User: The target is an NAD(P)H-dependent oxidoreductase from Pseudomonadota.

Target sequence: MLNNSLASMKARLIGAARATVLISSPMYNYGMPAVLKAWFDQVIRVNKTFSFDLARGDFPLEPMMSGKTLVLISSSGEFGFEIGGIREKMNHLGPHIEVLGKYLGVEAFYEIQSEYQEFDDARHEKSLKDALAAIEALVQQLSGD

Starting binder: MTEEQKEQLIKVLEAVPDVESYEIDEDDEVTIRKSDGELVEIDEDDIQVLTTFNFELAVAHLMILLA

Backbone model:
Amino acid sequence: MLNNSLASMKARLIGAARATVLISSPMYNYGMPAVLKAWFDQVIRVNKTFSFDLARGDFPLEPMMSGKTLVLISSSGEFGFEIGGIREKMNHLGPHIEVLGKYLGVEAFYEIQSEYQEFDDARHEKSLKDALAAIEALVQQLSGD
Amino acid sequence: MTEEQKEQLIKVLEAVPDVESYEIDEDDEVTIRKSDGELVEIDEDDIQVLTTFNFELAVAHLMILLA
């Protein structure tokens, strides 16, 4: 019973000087919801966000923007998707967004994960509290205070 | 938006310290006044996150949005 109305994607610049892209998304089928992928497909386009030049050799694509920060707030029913975790190789949400972010000029990528949602136990509660604490620290960093 | 969604939206708005005041009009449009006096109008995608995510994640989203 997954409901697309519970899946949300948001890309927002937080102040022109900060140039931060904010995405809040659940993990669906180990990856991003279709609506988020469609957004990326609309914005990542030749001569809009990247350029193509065969003179660059085997890596002809380069982003046209730079200096951006991307913050991903993600949720999952399962757990262990972090680097070194038991489901690391099944994680296609954060890693996919990080790759795509480079073509939006993202040079700093932060992911705050909330896991254990389908277990709905003390681990889920701790994961939510840890995510909120991590966000509070990040807000101080982004505010320059 | 549903009554349940509006109830959560209000709880989230009141949980974030940088939200000094807010207005939710009859078309469910939301304007926030930050503690420094800045007015921020949040869009439908933000409202959907704030009303449908777990409370803590919604609070986290709003804190970053206003940072």

Expert: All structures and binding outcomes here are computed predictions, with no measurements behind them.

User: Is binder methionine 63 to leucine a substitution I'd regret ordering?

Expert: Met63, in helix 3, rests against target Glu136 and Val139. No, predicted binding improves, and this becomes the parent. Leu63 meets target Ile135 and Glu136, and its compact, branched shape may fit there better.

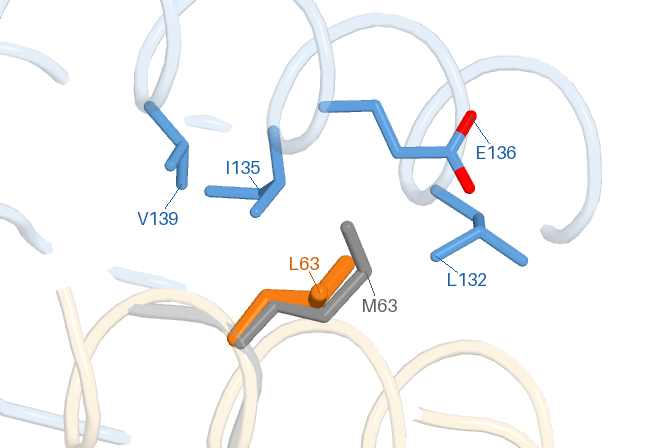
Methionine 63 to leucine, with the old side chain gray, the new one orange, and target residues including Ile135 and Glu136 blue. Only one of the repeated predictions is pictured each time, with dashes for its possible hydrogen bonds; the text counts only contacts that most of the models share.

User: With threonine 51 to isoleucine and isoleucine 64 to valine, would binding suffer?

Expert: Thr51, in helix 2, has no lasting target contact; Ile64, in helix 3, touches target Leu22, Val71, Ile135 and Val139. No, modelled binding improves greatly, and both carry forward. Ile51 still lacks a steady partner, while Val64 keeps all but Val139. Valine may fit this hydrophobic patch more comfortably, but neither substitution can be credited alone.

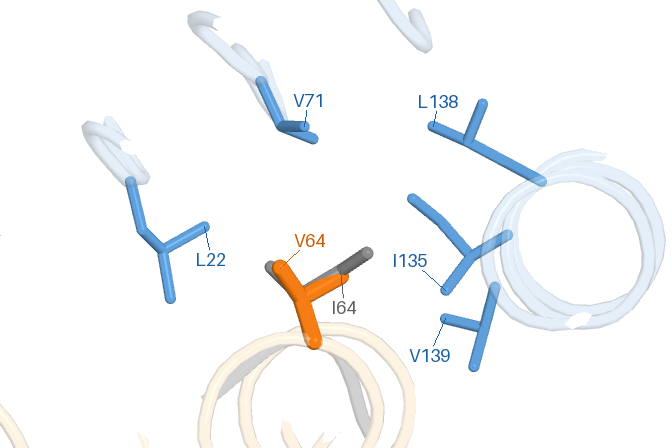
Isoleucine 64 to valine, beside target Leu22, Val71 and Ile135.

User: After alanine 60 to glutamine, does the binder bind more or less avidly?

Expert: Ala60, in helix 3, lies against target Leu132 and Ile135. Far less avidly, the prediction suggests, so the parent stays. No reliable binding arrangement emerges, perhaps because glutamine is too large for the space.

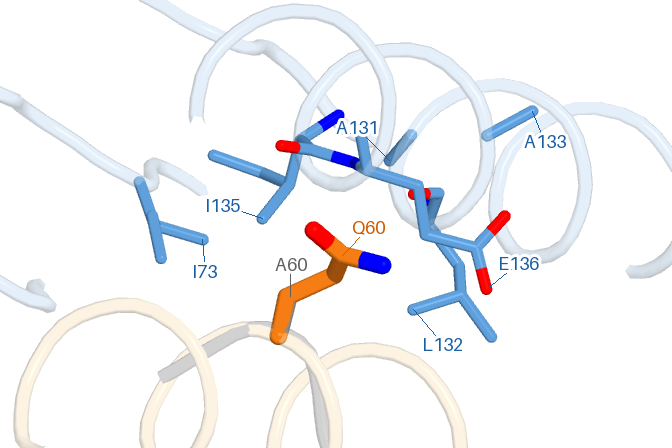
Alanine 60 to glutamine, overlaid on the parent's pose near target Leu132 and Ile135.

User: Characterise the effect of phenylalanine 53 to leucine with valine 64 to glutamine.

Expert: Loop residue Phe53 touches target Ser8, Ser24 and Ser25; Val64 touches target Leu22, Val71 and Ile135. Strongly unfavourable: predicted binding suffers. The binder cannot be placed with confidence. Burying a polar amide is plausibly costly, though losing the ring may also matter.

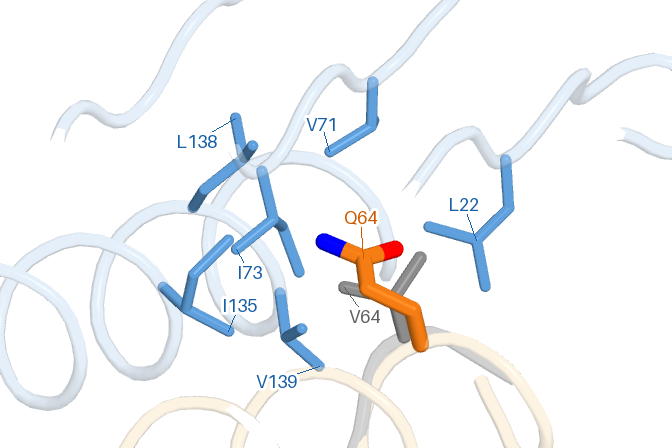
Valine 64 to glutamine, overlaid on the parent's pose near target Leu22 and Val71.

User: Quick check on phenylalanine 53 to isoleucine with leucine 63 to histidine: gain, loss, or wash?

Expert: Phe53 contacts those same serines, and Leu63 contacts target Ile135. A large predicted loss. The binder shifts: Ile53 meets target Leu6, His63 meets target Leu132, Ile135 and Glu136, and the salt bridges to target Arg12 disappear. Either substitution could drive the shift.

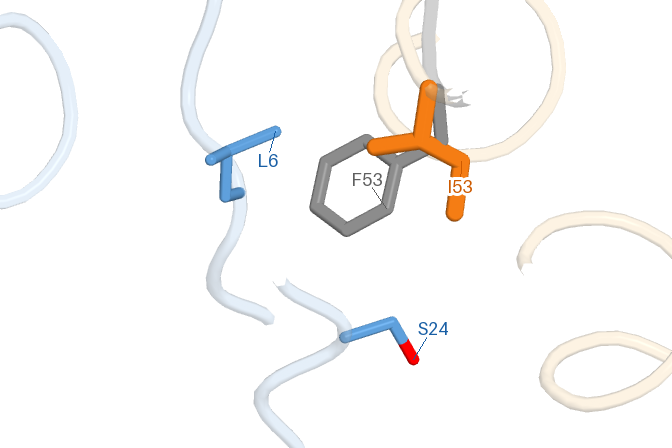
Phenylalanine 53 to isoleucine near target Leu6 and Ser24, with the parent overlaid on the new pose.

User: Would I regret ordering leucine 65 to alanine with alanine 67 to isoleucine?

Expert: Leu65, in helix 3, touches target Leu22, and terminal Ala67 touches target Val139. No, computed binding improves, making this the parent. Ala65 only grazes target Arg12 and Leu22, while Ile67 spans target Val139 and Leu142. The added hydrophobic reach may outweigh a lost salt bridge between binder Asp43 and target Arg12, though this round doesn't separate the substitutions.

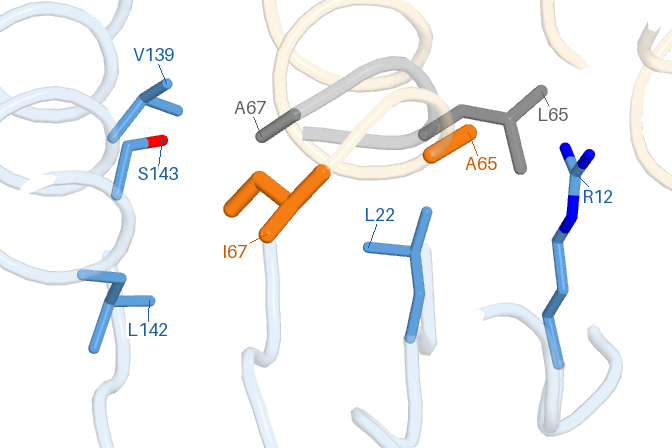
Leucine 65 to alanine and alanine 67 to isoleucine, with target Leu22, Val139 and Leu142.

User: Would binding suffer with valine 64 to phenylalanine and alanine 65 to glutamine?

Expert: Val64 sits among target Leu22, Val71 and Ile135; Ala65 brushes target Arg12 and Leu22. Yes, predicted binding suffers badly. No convincing complex forms. The ring may overfill valine's space, although glutamine could contribute.

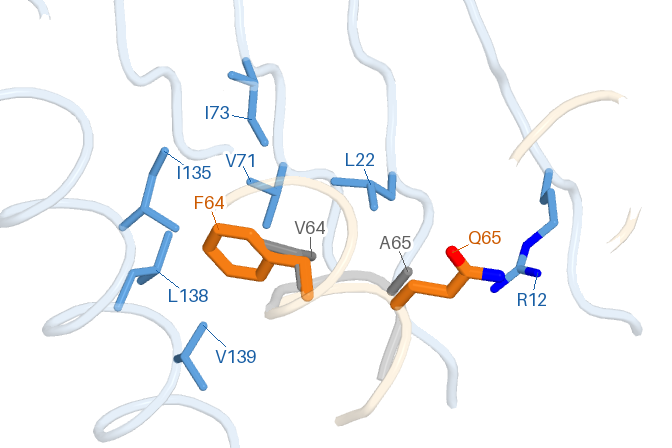
Valine 64 to phenylalanine and alanine 65 to glutamine, with target Arg12, Leu22 and Val71.

User: After aspartate 45 to lysine and leucine 63 to isoleucine, is binding more or less avid?

Expert: Asp45, in helix 2, touches target Ser8 and Lys10; Leu63 touches target Ile135. Much less avid, as modelled. The binder moves, bringing Lys45 to target Arg45 and Ile63 to target Ala19 and Thr20. Repulsion from target Lys10 is one possible cause; isoleucine's different branching is another.

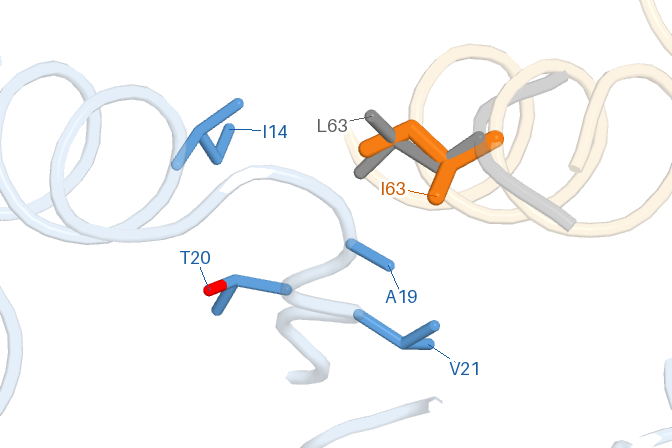
Leucine 63 to isoleucine near target Ala19 and Thr20, with the parent overlaid on the new pose.

User: Characterise asparagine 54 to aspartate with alanine 60 to arginine.

Expert: Loop residue Asn54 hydrogen-bonds to target Gln117 and touches target Leu128; Ala60 faces target Leu132 and Ile135. Very unfavourable for predicted binding. Asp54 keeps the hydrogen bond, and Arg60 reaches target Ile73 and the Ser74 backbone, but the binder shifts, losing packing against target Ser24. Accommodating arginine may cost more than its new contacts return.

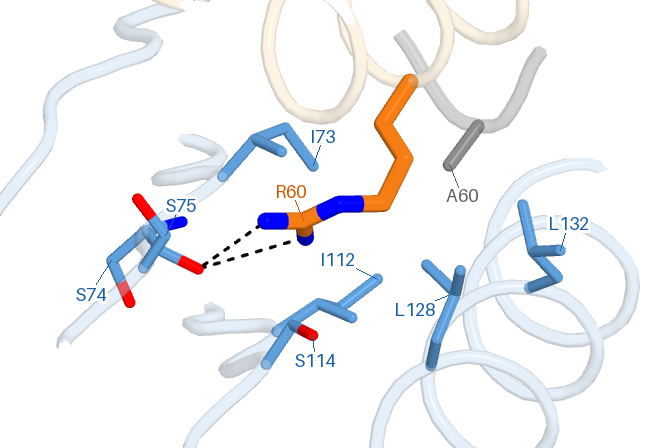
Alanine 60 to arginine, with target Ile73, Ser74 and Leu132.

User: Alanine 60 to tryptophan with alanine 65 to phenylalanine: gain, loss, or wash?

Expert: Ala60 nestles against target Leu132 and Ile135; Ala65 skims target Arg12 and Leu22. A heavy computed loss. No dependable pose appears, plausibly because the bulky rings hold helix 3 off the target.

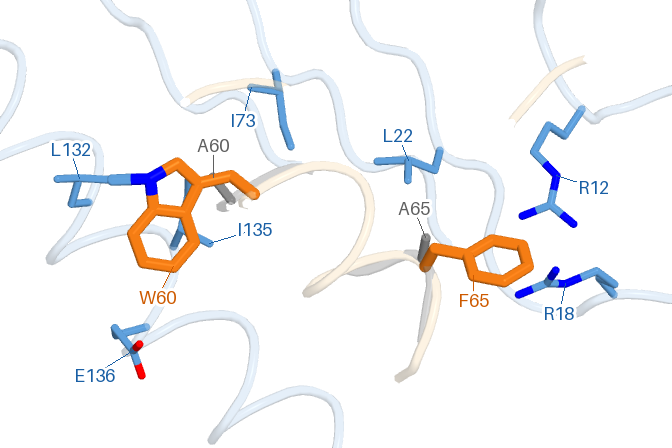
Alanine 60 to tryptophan and alanine 65 to phenylalanine, with target Arg12, Leu22 and Ile135.

User: Is aspartate 45 to lysine with alanine 60 to valine an order I'd regret?

Expert: Asp45 adjoins target Ser8 and Lys10, and Ala60 adjoins target Leu132 and Ile135. Probably; predicted binding gets far worse. The binder's placement is uncertain. Even valine may crowd position 60, but the charge reversal could also be responsible.

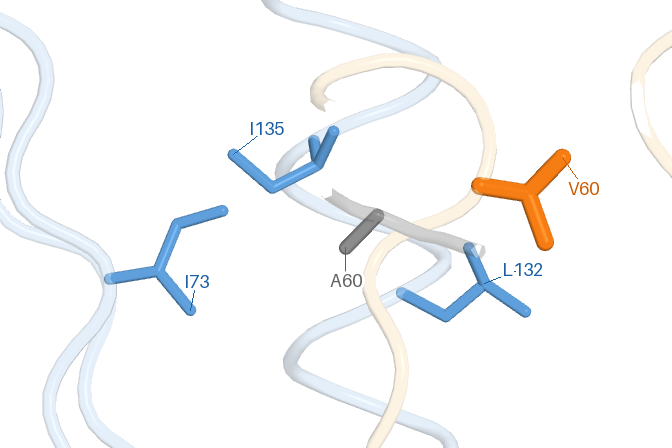
Alanine 60 to valine, overlaid on the parent's pose near target Ile73, Leu132 and Ile135.

User: Would aspartate 45 to asparagine with glutamate 56 to tyrosine hurt binding?

Expert: Asp45 lies by target Ser8 and Lys10; Glu56, in helix 3, lies along target Leu128 and Leu132. Yes, binding is expected to suffer greatly. There is no trustworthy pose to explain why, though both substitutions remove negative charge.

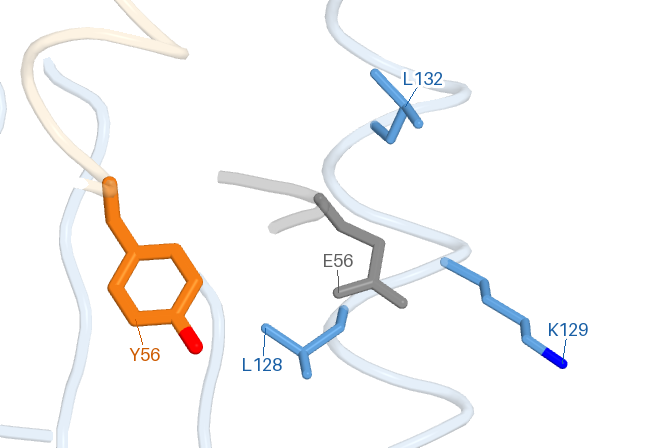
Glutamate 56 to tyrosine, overlaid on the parent's pose near target Leu128, Lys129 and Leu132.

User: After aspartate 46 to glutamine, does it bind more or less avidly?

Expert: Asp46, in helix 2, forms a salt bridge with target Arg12. Less avidly, by prediction. Neutral Gln46 holds no steady target contact, suggesting that the charge pairing matters.

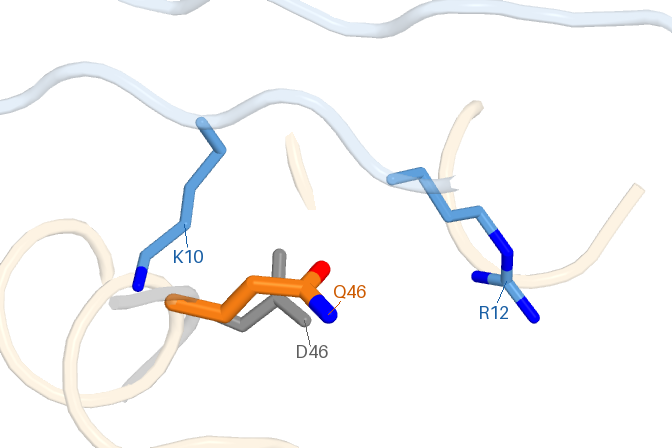
Aspartate 46 to glutamine, with target Lys10 and Arg12.

User: Characterise the effect of alanine 60 to asparagine.

Expert: Ala60's methyl group meets target Leu132 and Ile135. Highly unfavourable: modelled binding drops. The binder docks differently, with Asn60 touching target Val21 and Trp39 and hydrogen-bonding to the target's Leu22 backbone. The original site probably cannot accommodate a larger, polar group.

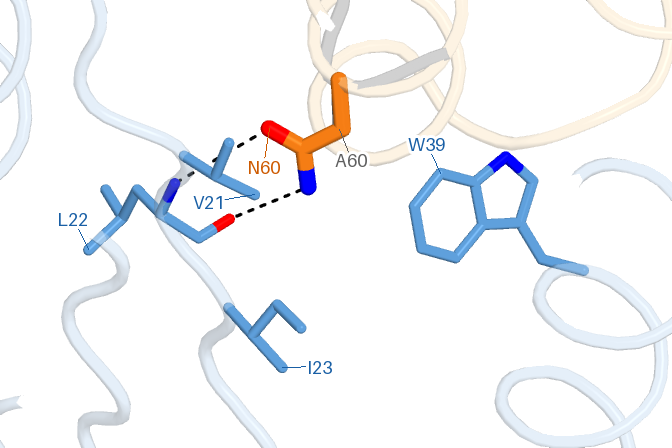
Alanine 60 to asparagine near target Val21, Leu22 and Trp39, with the parent overlaid on the new pose.

User: Aspartate 45 to asparagine with alanine 60 to aspartate: gain, loss, or wash?

Expert: Asp45 contacts target Ser8 and Lys10; Ala60 contacts target Leu132 and Ile135. A steep predicted loss. The binder finds no clear seat. Burying a carboxylate among hydrophobic residues is a likely penalty, possibly compounded by neutralising position 45.

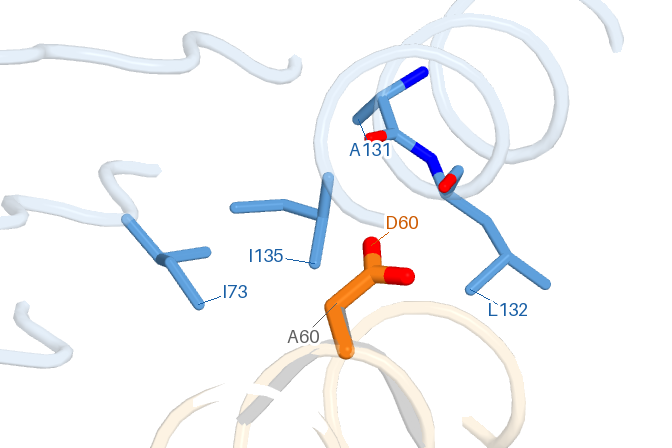
Alanine 60 to aspartate, overlaid on the parent's pose near target Leu132 and Ile135.

User: Would I regret aspartate 43 to alanine with glutamate 56 to leucine?

Expert: Loop residue Asp43 forms a salt bridge with target Lys10; Glu56 touches target Leu128 and Leu132. Probably; computed binding is much worse. No credible pose results. Alanine cannot make that bridge, which may contribute, but neither substitution is tested alone.

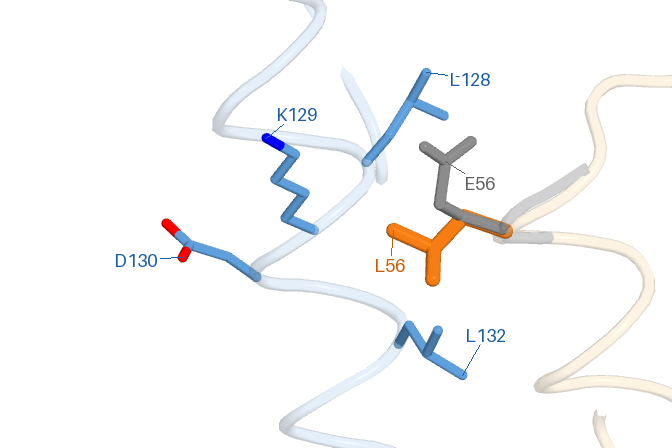
Glutamate 56 to leucine, overlaid on the parent's pose near target Leu128 and Leu132.

User: Which design comes out best?

Expert: The parent from round six, predicted to bind far better than the start. It carries threonine 51 to isoleucine, methionine 63 to leucine, isoleucine 64 to valine, leucine 65 to alanine and alanine 67 to isoleucine.

Final binder: MTEEQKEQLIKVLEAVPDVESYEIDEDDEVTIRKSDGELVEIDEDDIQVLITFNFELAVAHLLVALI

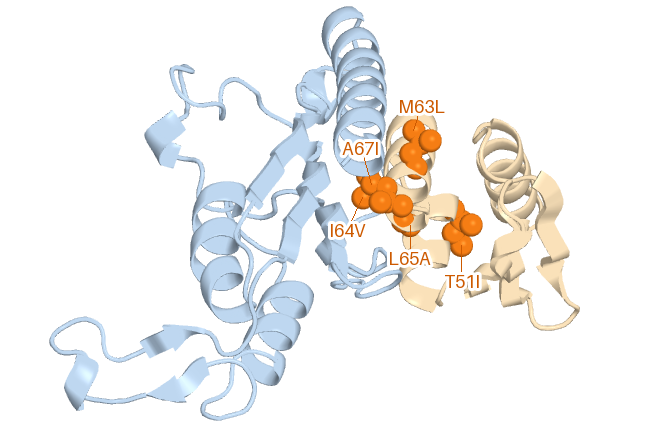
The final complex, with the target pale blue, the binder pale orange and substituted side chains as orange spheres.

User: What does this target want from a binder?

Expert: The predictions favour closely fitting aliphatic side chains along helix 3 and its tail: Ala60 against target Leu132 and Ile135, Leu63 against target Ile135, Val64 among target Leu22, Val71 and Ile135, and Ile67 reaching target Val139 and Leu142.

They also favour acidic binder residues at 43, 45 and 46, facing target Lys10 and Arg12, with the clearest evidence for Asp46. The best binder retains Phe53 and Glu56, along with hydrogen bonds from Asn54 to target Gln117 and from His61 to target Ser24.

Above all, they argue against enlarging binder position 60. Bulky or polar replacements at 64, and replacing Phe53 or Glu56, also look risky, though that evidence comes only from paired substitutions.